# Nanobody substitutions against a histidine phosphatase family protein

The target is a histidine phosphatase family protein, or possibly one domain of it, from a Saprospiraceae bacterium.

Target sequence: MKKVIIIRHAKSSWNDFNLSDFDRPLDSRGLRDAPLMAERLKKAGHIPQILISSNALRAKTTANYFSTVFDLDVRLVPSLYHGQPDDYLNVITELEEDIKTVALFGHNPGITYIANLIKPGCTDNIPTCGIIVATLSDMMWEEADWNKMTLTELMYPIKN

The site is a largely helical surface, bordered by loops and a strand, that mixes hydrophobic, polar and charged side chains. The binder is a 118-residue nanobody, numbered sequentially rather than by an antibody scheme.

Starting design: QVQLQESGGGLVQAGGSLRLSCAASGTIFRIDTMGWYRQAPGKEREFVATIVNGVIIVYADSVKGRFTISRDNAKNTVYLQMNSLKPEDTAVYYCAVTVDNGILRLYWGQGTQVTVSS

Predicted complex (target, then binder):
Amino acid sequence: MKKVIIIRHAKSSWNDFNLSDFDRPLDSRGLRDAPLMAERLKKAGHIPQILISSNALRAKTTANYFSTVFDLDVRLVPSLYHGQPDDYLNVITELEEDIKTVALFGHNPGITYIANLIKPGCTDNIPTCGIIVATLSDMMWEEADWNKMTLTELMYPIKN
Amino acid sequence: QVQLQESGGGLVQAGGSLRLSCAASGTIFRIDTMGWYRQAPGKEREFVATIVNGVIIVYADSVKGRFTISRDNAKNTVYLQMNSLKPEDTAVYYCAVTVDNGILRLYWGQGTQVTVSS
């Protein structure tokens, strides 16, 4: 059984109008949520073997907290920055077969679209630092598609 | 390749203070995050404090107001000033650094023991 974990970056800030979108940092809420959600993912028994992230600062910073919780490097993949569902799928279909659990870090709206491609109508929005857990049974990564996966869990940070 | 060396641990009475240091050496291109983690006996390693992107400081709730993280960029060194220490702070403290060179590489120190007696 293969597992795909998809994580929207934690909450970010627009406090500096001179920064590009690519360089927007996490805000204080996002910096608190990221380590907490990484610990919750681990306690739930979802243990990735590889971490792959958009290279935008907010996604990279979010992934770094998961990196320290799971003791893994983070592969940076630029196509996940404002990626569409197919951009994430292209990463998944290229995984080596000895990888059984992958975590991908990225952005809305692509991540919310992915959730609904896996299970139509499951949510209207994946919030910042929200986590999708899905499984792919009895097929190779190169055969993966969103409609062949089973949504097993949605995990959201507690707001306020 | 980056190597991290922690120092400054030891035995201290409750209410006391310690200052930890972590020096990064080796081939260092771009440090993304520096931080401190700790692991008590029989427990999972837990987050203590980080400096993110060189400027943003984050603390675990359990240490806010008592611990202060700082850095010396010229020496590639991060510090953790620990005040008002409690027996619950007893742990091995690990420095962690991530370096961005197209892959976000995570490096851990060997750890330094902090023991707080009542």

All structures and outcomes here come from computation, and none was measured.

At the start, the binder's CDR3 runs along the target's strand at Val74, CDR2 meets target Leu31, Leu57 and Thr61, and the framework covers target Tyr65 and Thr68. Each trial alters the incumbent, the best design so far, and is judged against it. Substitutions are always in the binder.

## Trial 1: p.Val58Ile/p.Asp100Phe/p.Leu104Ala

What happens when one CDR2 and two CDR3 positions change together? The variant is predicted to bind more weakly, and has no reliable pose. In the incumbent, Val58 rests on target Leu31, Asp100 forms a salt bridge with target Lys60, and Leu104 lies across target Lys60, Asn64 and Val74. Phenylalanine cannot keep that bridge, but this trial alone cannot assign blame.

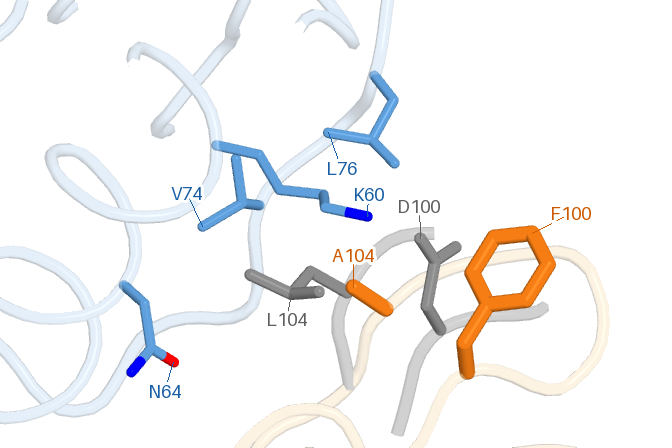
p.Leu104Ala and p.Asp100Phe are overlaid on the incumbent's pose, with old side chains gray, new ones orange, and target Lys60, Asn64, Val74 and Leu76 blue. Only one of the repeated predictions is pictured each time, with dashes for its possible hydrogen bonds; the discussion ignores those that don't recur across predictions.

## Trial 2: p.Gly102Pro

How does proline fare in CDR3? It is predicted to impair binding. Gly102 only grazes target Leu76, and the variant cannot be placed with confidence. The loop may need backbone angles that glycine allows and proline forbids.

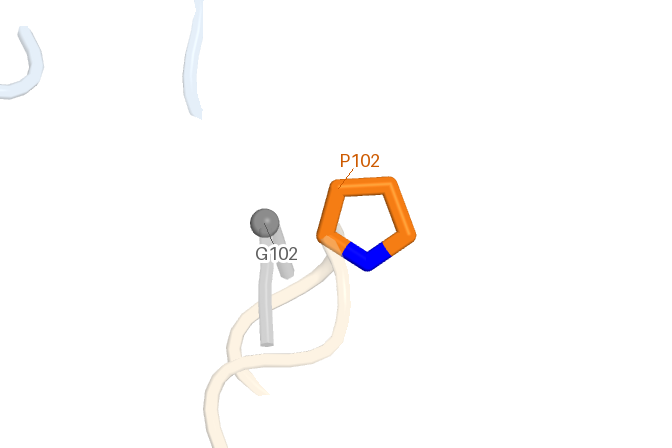
p.Gly102Pro is shown, with no target residue near enough to draw.

## Trial 3: p.Leu106Lys

What does a positive charge do late in CDR3? The modelled interface improves greatly, and this variant becomes the incumbent. Leu106 lay against target Thr68 and Asp71, with a backbone hydrogen bond to Asp73. Lys106 gives up both aspartates but stays against Thr68 and hydrogen bonds to it. Lysine plausibly suits this pose by combining a greasy stem with a polar tip.

Elsewhere, binder Asn53 gains a hydrogen bond to target Thr61, and binder Ile103 settles against target Asp73. Binder Asp32 and Glu44 lose their salt bridges to target Lys60 and Lys42, and binder Trp108 loses its hydrogen bond to target Asp71.

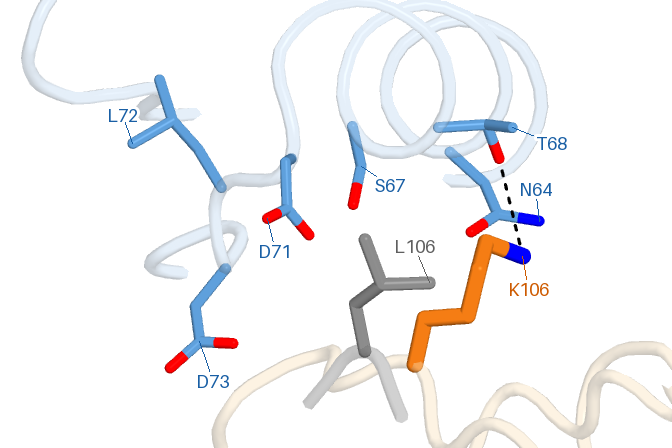
p.Leu106Lys is shown with target Asn64, Ser67, Thr68, Asp71, Leu72 and Asp73.

## Trial 4: p.Leu104Ala

What follows from shortening this side chain alone? The calculation strongly disfavors it. Leu104 covers target Lys60, Asn64 and Val74, and its backbone hydrogen bonds to that of Val74. No dependable pose emerges with alanine, so the Lys106 design may rely on leucine's bulk here.

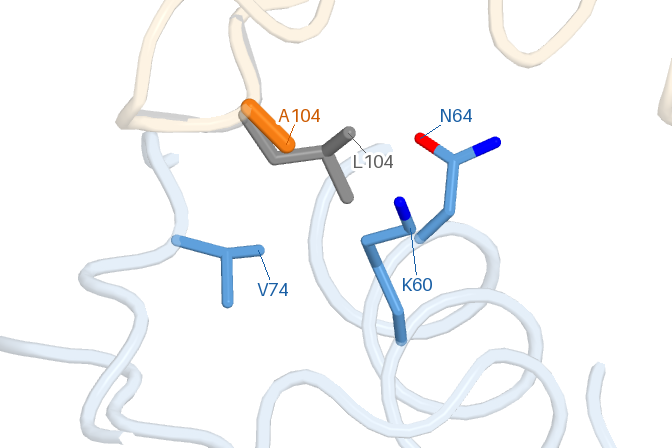
p.Leu104Ala is overlaid on the incumbent's pose beside target Lys60, Asn64 and Val74.

## Trial 5: p.Val58Ile

Does one extra carbon in CDR2 matter? The variant is predicted to bind far more weakly. Val58 now only brushes target Leu31, and the isoleucine variant finds no settled position. The contacts do not explain so large an effect.

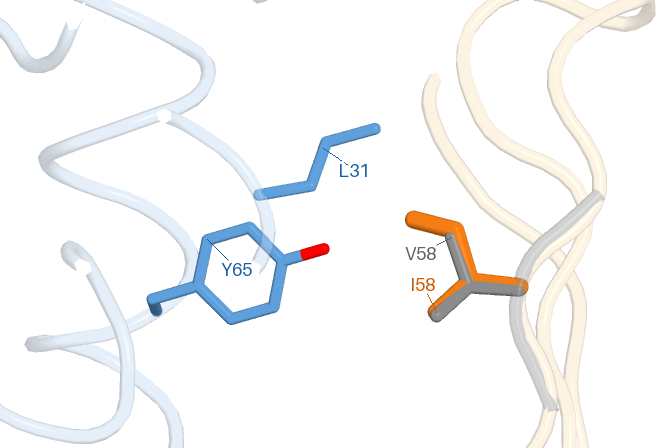
p.Val58Ile is overlaid on the incumbent's pose near target Leu31 and Tyr65.

## Trial 6: p.Ile103Tyr

How is an aromatic ring received here? The modelled interface deteriorates sharply. Ile103 leans on target Asp73, while the tyrosine variant's placement is uncertain. A broad ring may fit poorly beside the target's strand.

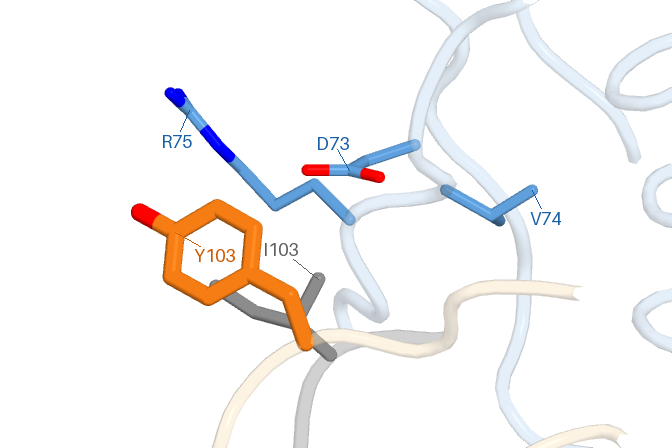
p.Ile103Tyr is shown with target Asp73, Val74 and Arg75.

## Trial 7: p.Gly102Arg/p.Ile103Pro/p.Leu104Met

What comes of rewriting three consecutive CDR3 residues? This is predicted to impair binding severely, and no trustworthy pose results. The incumbent's segment runs past target Leu76 and Asp73 and pairs with the backbone of Val74. Removing glycine and adding proline could distort that pairing, though the individual effects cannot be separated.

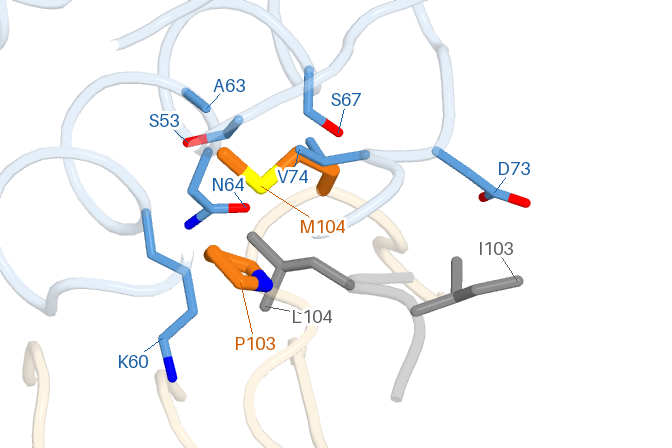
p.Leu104Met and p.Ile103Pro are overlaid on the incumbent's pose near target Lys60, Asn64, Asp73 and Val74.

## Trial 8: p.Asp32Arg/p.Thr33Tyr/p.Arg105Asn

What if CDR1 grows bulkier while CDR3 loses a charge? The combination is heavily disfavored by the calculation and docks unconvincingly. Asp32 and Thr33 have only faint contacts near target Asn64, whereas Arg105 forms a salt bridge with target Asp73. Asparagine would forfeit that bridge, and Arg32 could be repelled by target Lys60. Either might contribute.

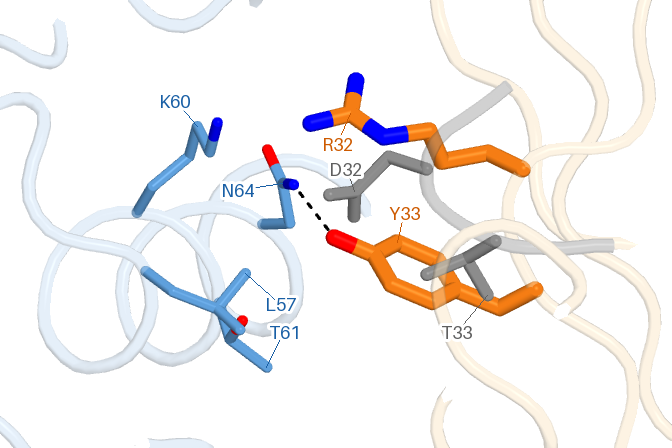
p.Thr33Tyr and p.Asp32Arg are shown with target Leu57, Lys60, Thr61 and Asn64.

## Trial 9: p.Val58Ile/p.Asp100Phe/p.Leu104Ala

How do the first trial's substitutions behave alongside Lys106? Predicted binding is much weaker, again without a credible pose. The set removes Asp100's bridge to target Lys60, and the other two substitutions were each disfavored alone in this incumbent.

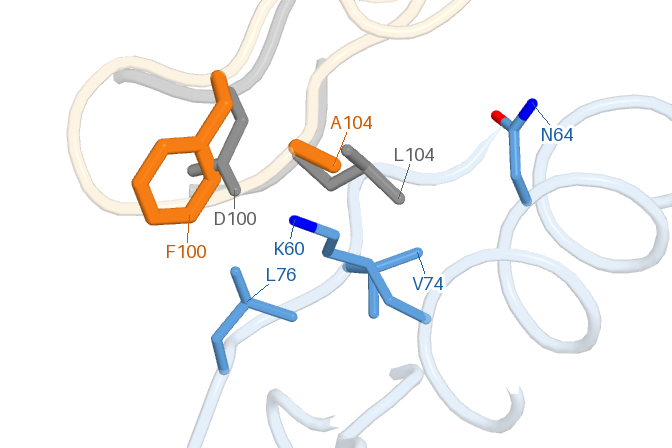
p.Leu104Ala and p.Asp100Phe are overlaid on the incumbent's pose beside target Lys60, Asn64, Val74 and Leu76.

## Trial 10: p.Asp100Trp

Can a large ring stand in for an acid? The swap is predicted to impair binding greatly, leaving the complex poorly defined. Asp100 pairs with target Lys60, and tryptophan, like phenylalanine, offers no negative charge. The lost bridge is a likely cause, although added bulk may also matter.

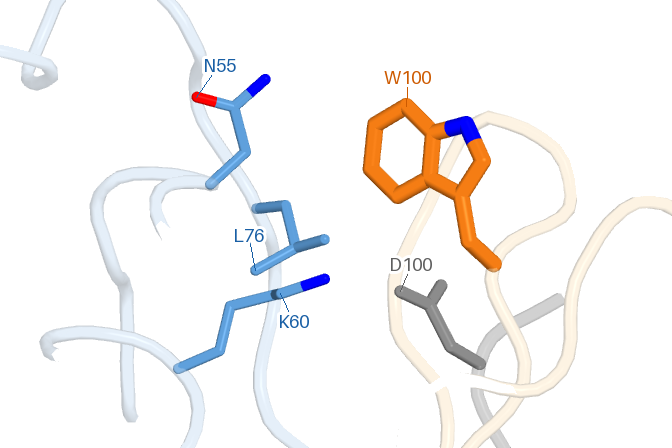
p.Asp100Trp is shown with target Asn55, Lys60 and Leu76.

## Trial 11: p.Asn53Arg/p.Ile56Val/p.Lys106Ala

What results from lengthening one side chain and trimming two? The modelled interface deteriorates badly, with no clear pose. In the incumbent, Asn53 touches target Leu57 and hydrogen bonds to Thr61, Ile56 meets target Pro25, and Lys106 engages target Thr68. All these contacts are put at risk together, so no single cause stands out.

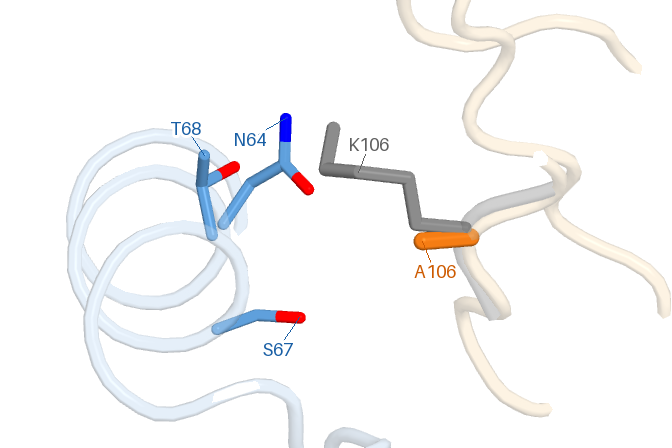
p.Lys106Ala is overlaid on the incumbent's pose near target Asn64, Ser67 and Thr68.

## Trial 12: p.Asn53Tyr

How does tyrosine compare with asparagine in CDR2? The variant is predicted to bind much more weakly and cannot be positioned reliably. Asn53's small amide sits by target Leu57 and Thr61, where a ring may be too large to preserve the hydrogen bond.

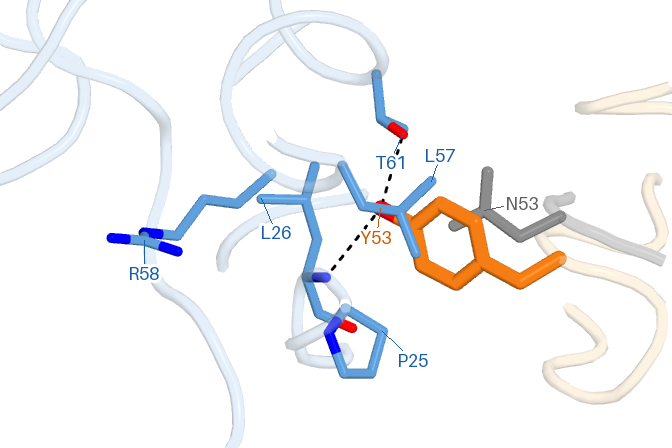
p.Asn53Tyr is shown with target Pro25, Leu26, Leu57, Arg58 and Thr61.

## Trial 13: p.Ile57Lys/p.Ile103Thr/p.Lys106Leu

What happens when leucine returns with two polar substitutions? The calculation disfavors this by a wide margin and yields no firm pose. Binder Ile57 has no steady contact to lose, Ile103 rests on target Asp73, and Lys106 hydrogen bonds to target Thr68. Undoing trial 3 could account for the decline, but the other substitutions may share in it.

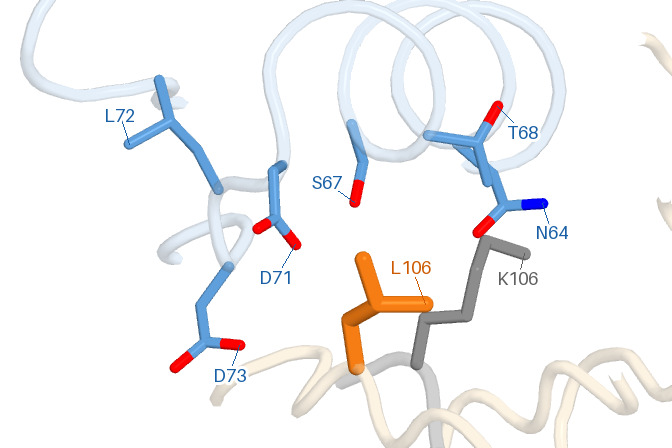
p.Lys106Leu is shown with target Asn64, Ser67, Thr68, Asp71, Leu72 and Asp73.

## Trial 14: p.Val58Ile/p.Leu104Ala/p.Lys106Leu

And if leucine returns with Ile58 and Ala104? The variant is predicted to bind more tightly and becomes the incumbent, carrying all three substitutions forward.

The pose shifts. Where Val58 only skimmed target Leu31, Ile58 nestles against target Pro25, Ser28 and Leu31. Ala104 loses leucine's packing with target Asn64 and Val74, but still touches Lys60 and keeps the backbone bond to Val74. Leu106 trades lysine's hydrogen bond to target Thr68 for a backbone bond to Ser67, and lies across Asn64, Tyr65 and Thr68.

Binder Asp32 meets target Leu57 and regains its bridge to Lys60. Binder Tyr37 leaves target Thr68 and hydrogen bonds to the backbone of Leu31, while binder Val52 and Asn53 move off target Leu31 and Leu57, respectively.

Ile58 and Ala104 were each disfavored beside Lys106, so the gain appears to belong to the combination. Perhaps the smaller residue at 104 lets the nanobody reseat. This design differs from the trial 1 variant only in keeping Asp100, which implicates phenylalanine in that earlier result.

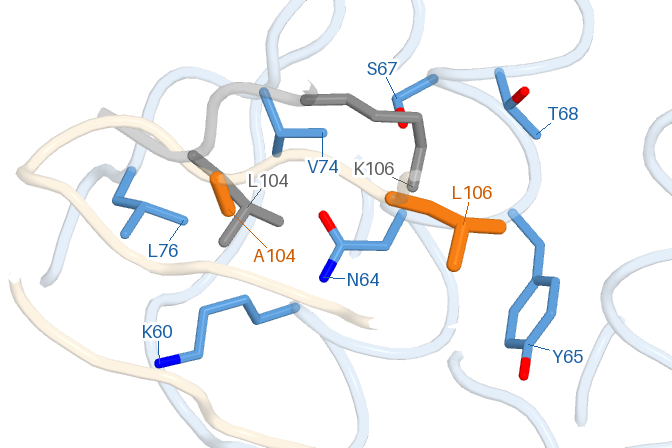
p.Leu104Ala and p.Lys106Leu are shown with target Lys60, Asn64, Tyr65, Ser67, Thr68 and Val74.

## Trial 15: p.Thr50Ile/p.Ile56Val/p.Ala104Leu

What does restoring Leu104 do alongside two CDR2 substitutions? The modelled interface deteriorates steeply, and its geometry becomes uncertain. Thr50 scarcely reaches target Leu31, Ile56 covers target Leu19 and Pro25, and Ala104 sits against target Lys60. Valine might loosen the CDR2 patch and leucine might crowd the shifted pose, but neither is tested alone.

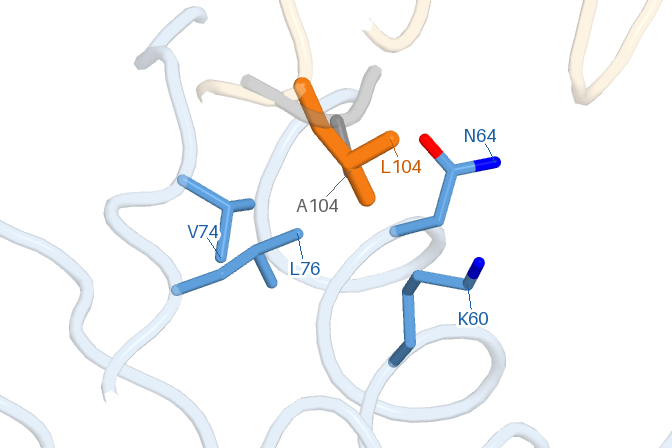
p.Ala104Leu is shown with target Lys60, Asn64, Val74 and Leu76.

## Trial 16: p.Tyr59Phe/p.Thr98Val/p.Gly102Gln

What is the effect of removing two hydroxyls and replacing a glycine? The variant is predicted to bind far more weakly and lacks a convincing pose. Thr98 presses on target Asn64, while Tyr59 and Gly102 only just reach target Ser28 and Leu76. These contacts explain little, though losing glycine may again strain the loop.

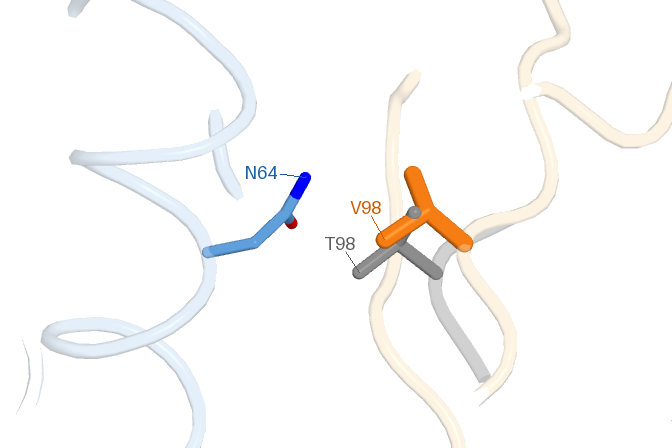
p.Thr98Val is shown with target Asn64.

## The resulting design

The best design overall comes from trial 14. It has a confident modelled interface and is predicted to bind far more tightly than the start, from which it differs only by p.Val58Ile/p.Leu104Ala.

Final sequence: QVQLQESGGGLVQAGGSLRLSCAASGTIFRIDTMGWYRQAPGKEREFVATIVNGVIIIYADSVKGRFTISRDNAKNTVYLQMNSLKPEDTAVYYCAVTVDNGIARLYWGQGTQVTVSS

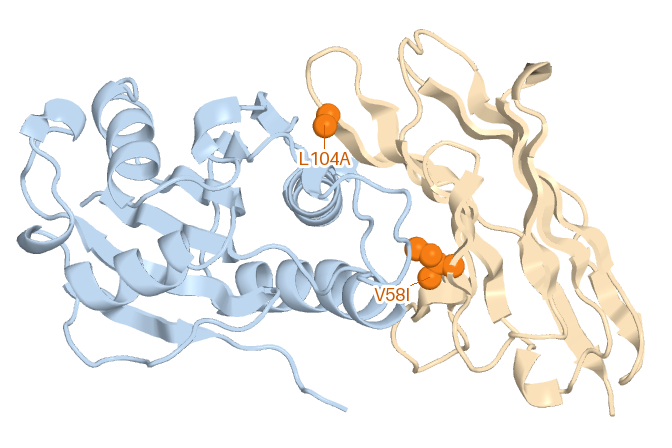
The whole final complex shows the target in pale blue, the binder in pale orange, and side chains that differ from the start as orange spheres.

## What this target wants from a binder

The predictions favor hydrophobic cover for target Leu19, Pro25 and Leu31, supplied by binder Phe47, Val52, Ile56 and Ile58. Around target Tyr65 and Thr68, they favor the aromatic binder residues Tyr37 and Trp108, together with Leu106.

They also favor complementary charges, with binder Asp32 and Asp100 facing target Lys60, and binder Arg105 facing target Asp71 and Asp73. The evidence is most direct for Asp100. Binder position 104 pairs with target Val74 through its backbone, and its preferred size depends on context: leucine in the Lys106 design, alanine alongside Ile58 and Leu106.

The calculations argue against aromatic rings at binder position 100 and, in the Lys106 design, at 53 and 103. Every variant that replaced Gly102 was also disfavored. Finally, they caution against judging substitutions only singly, since two that were disfavored alone in one background together define the best predicted design.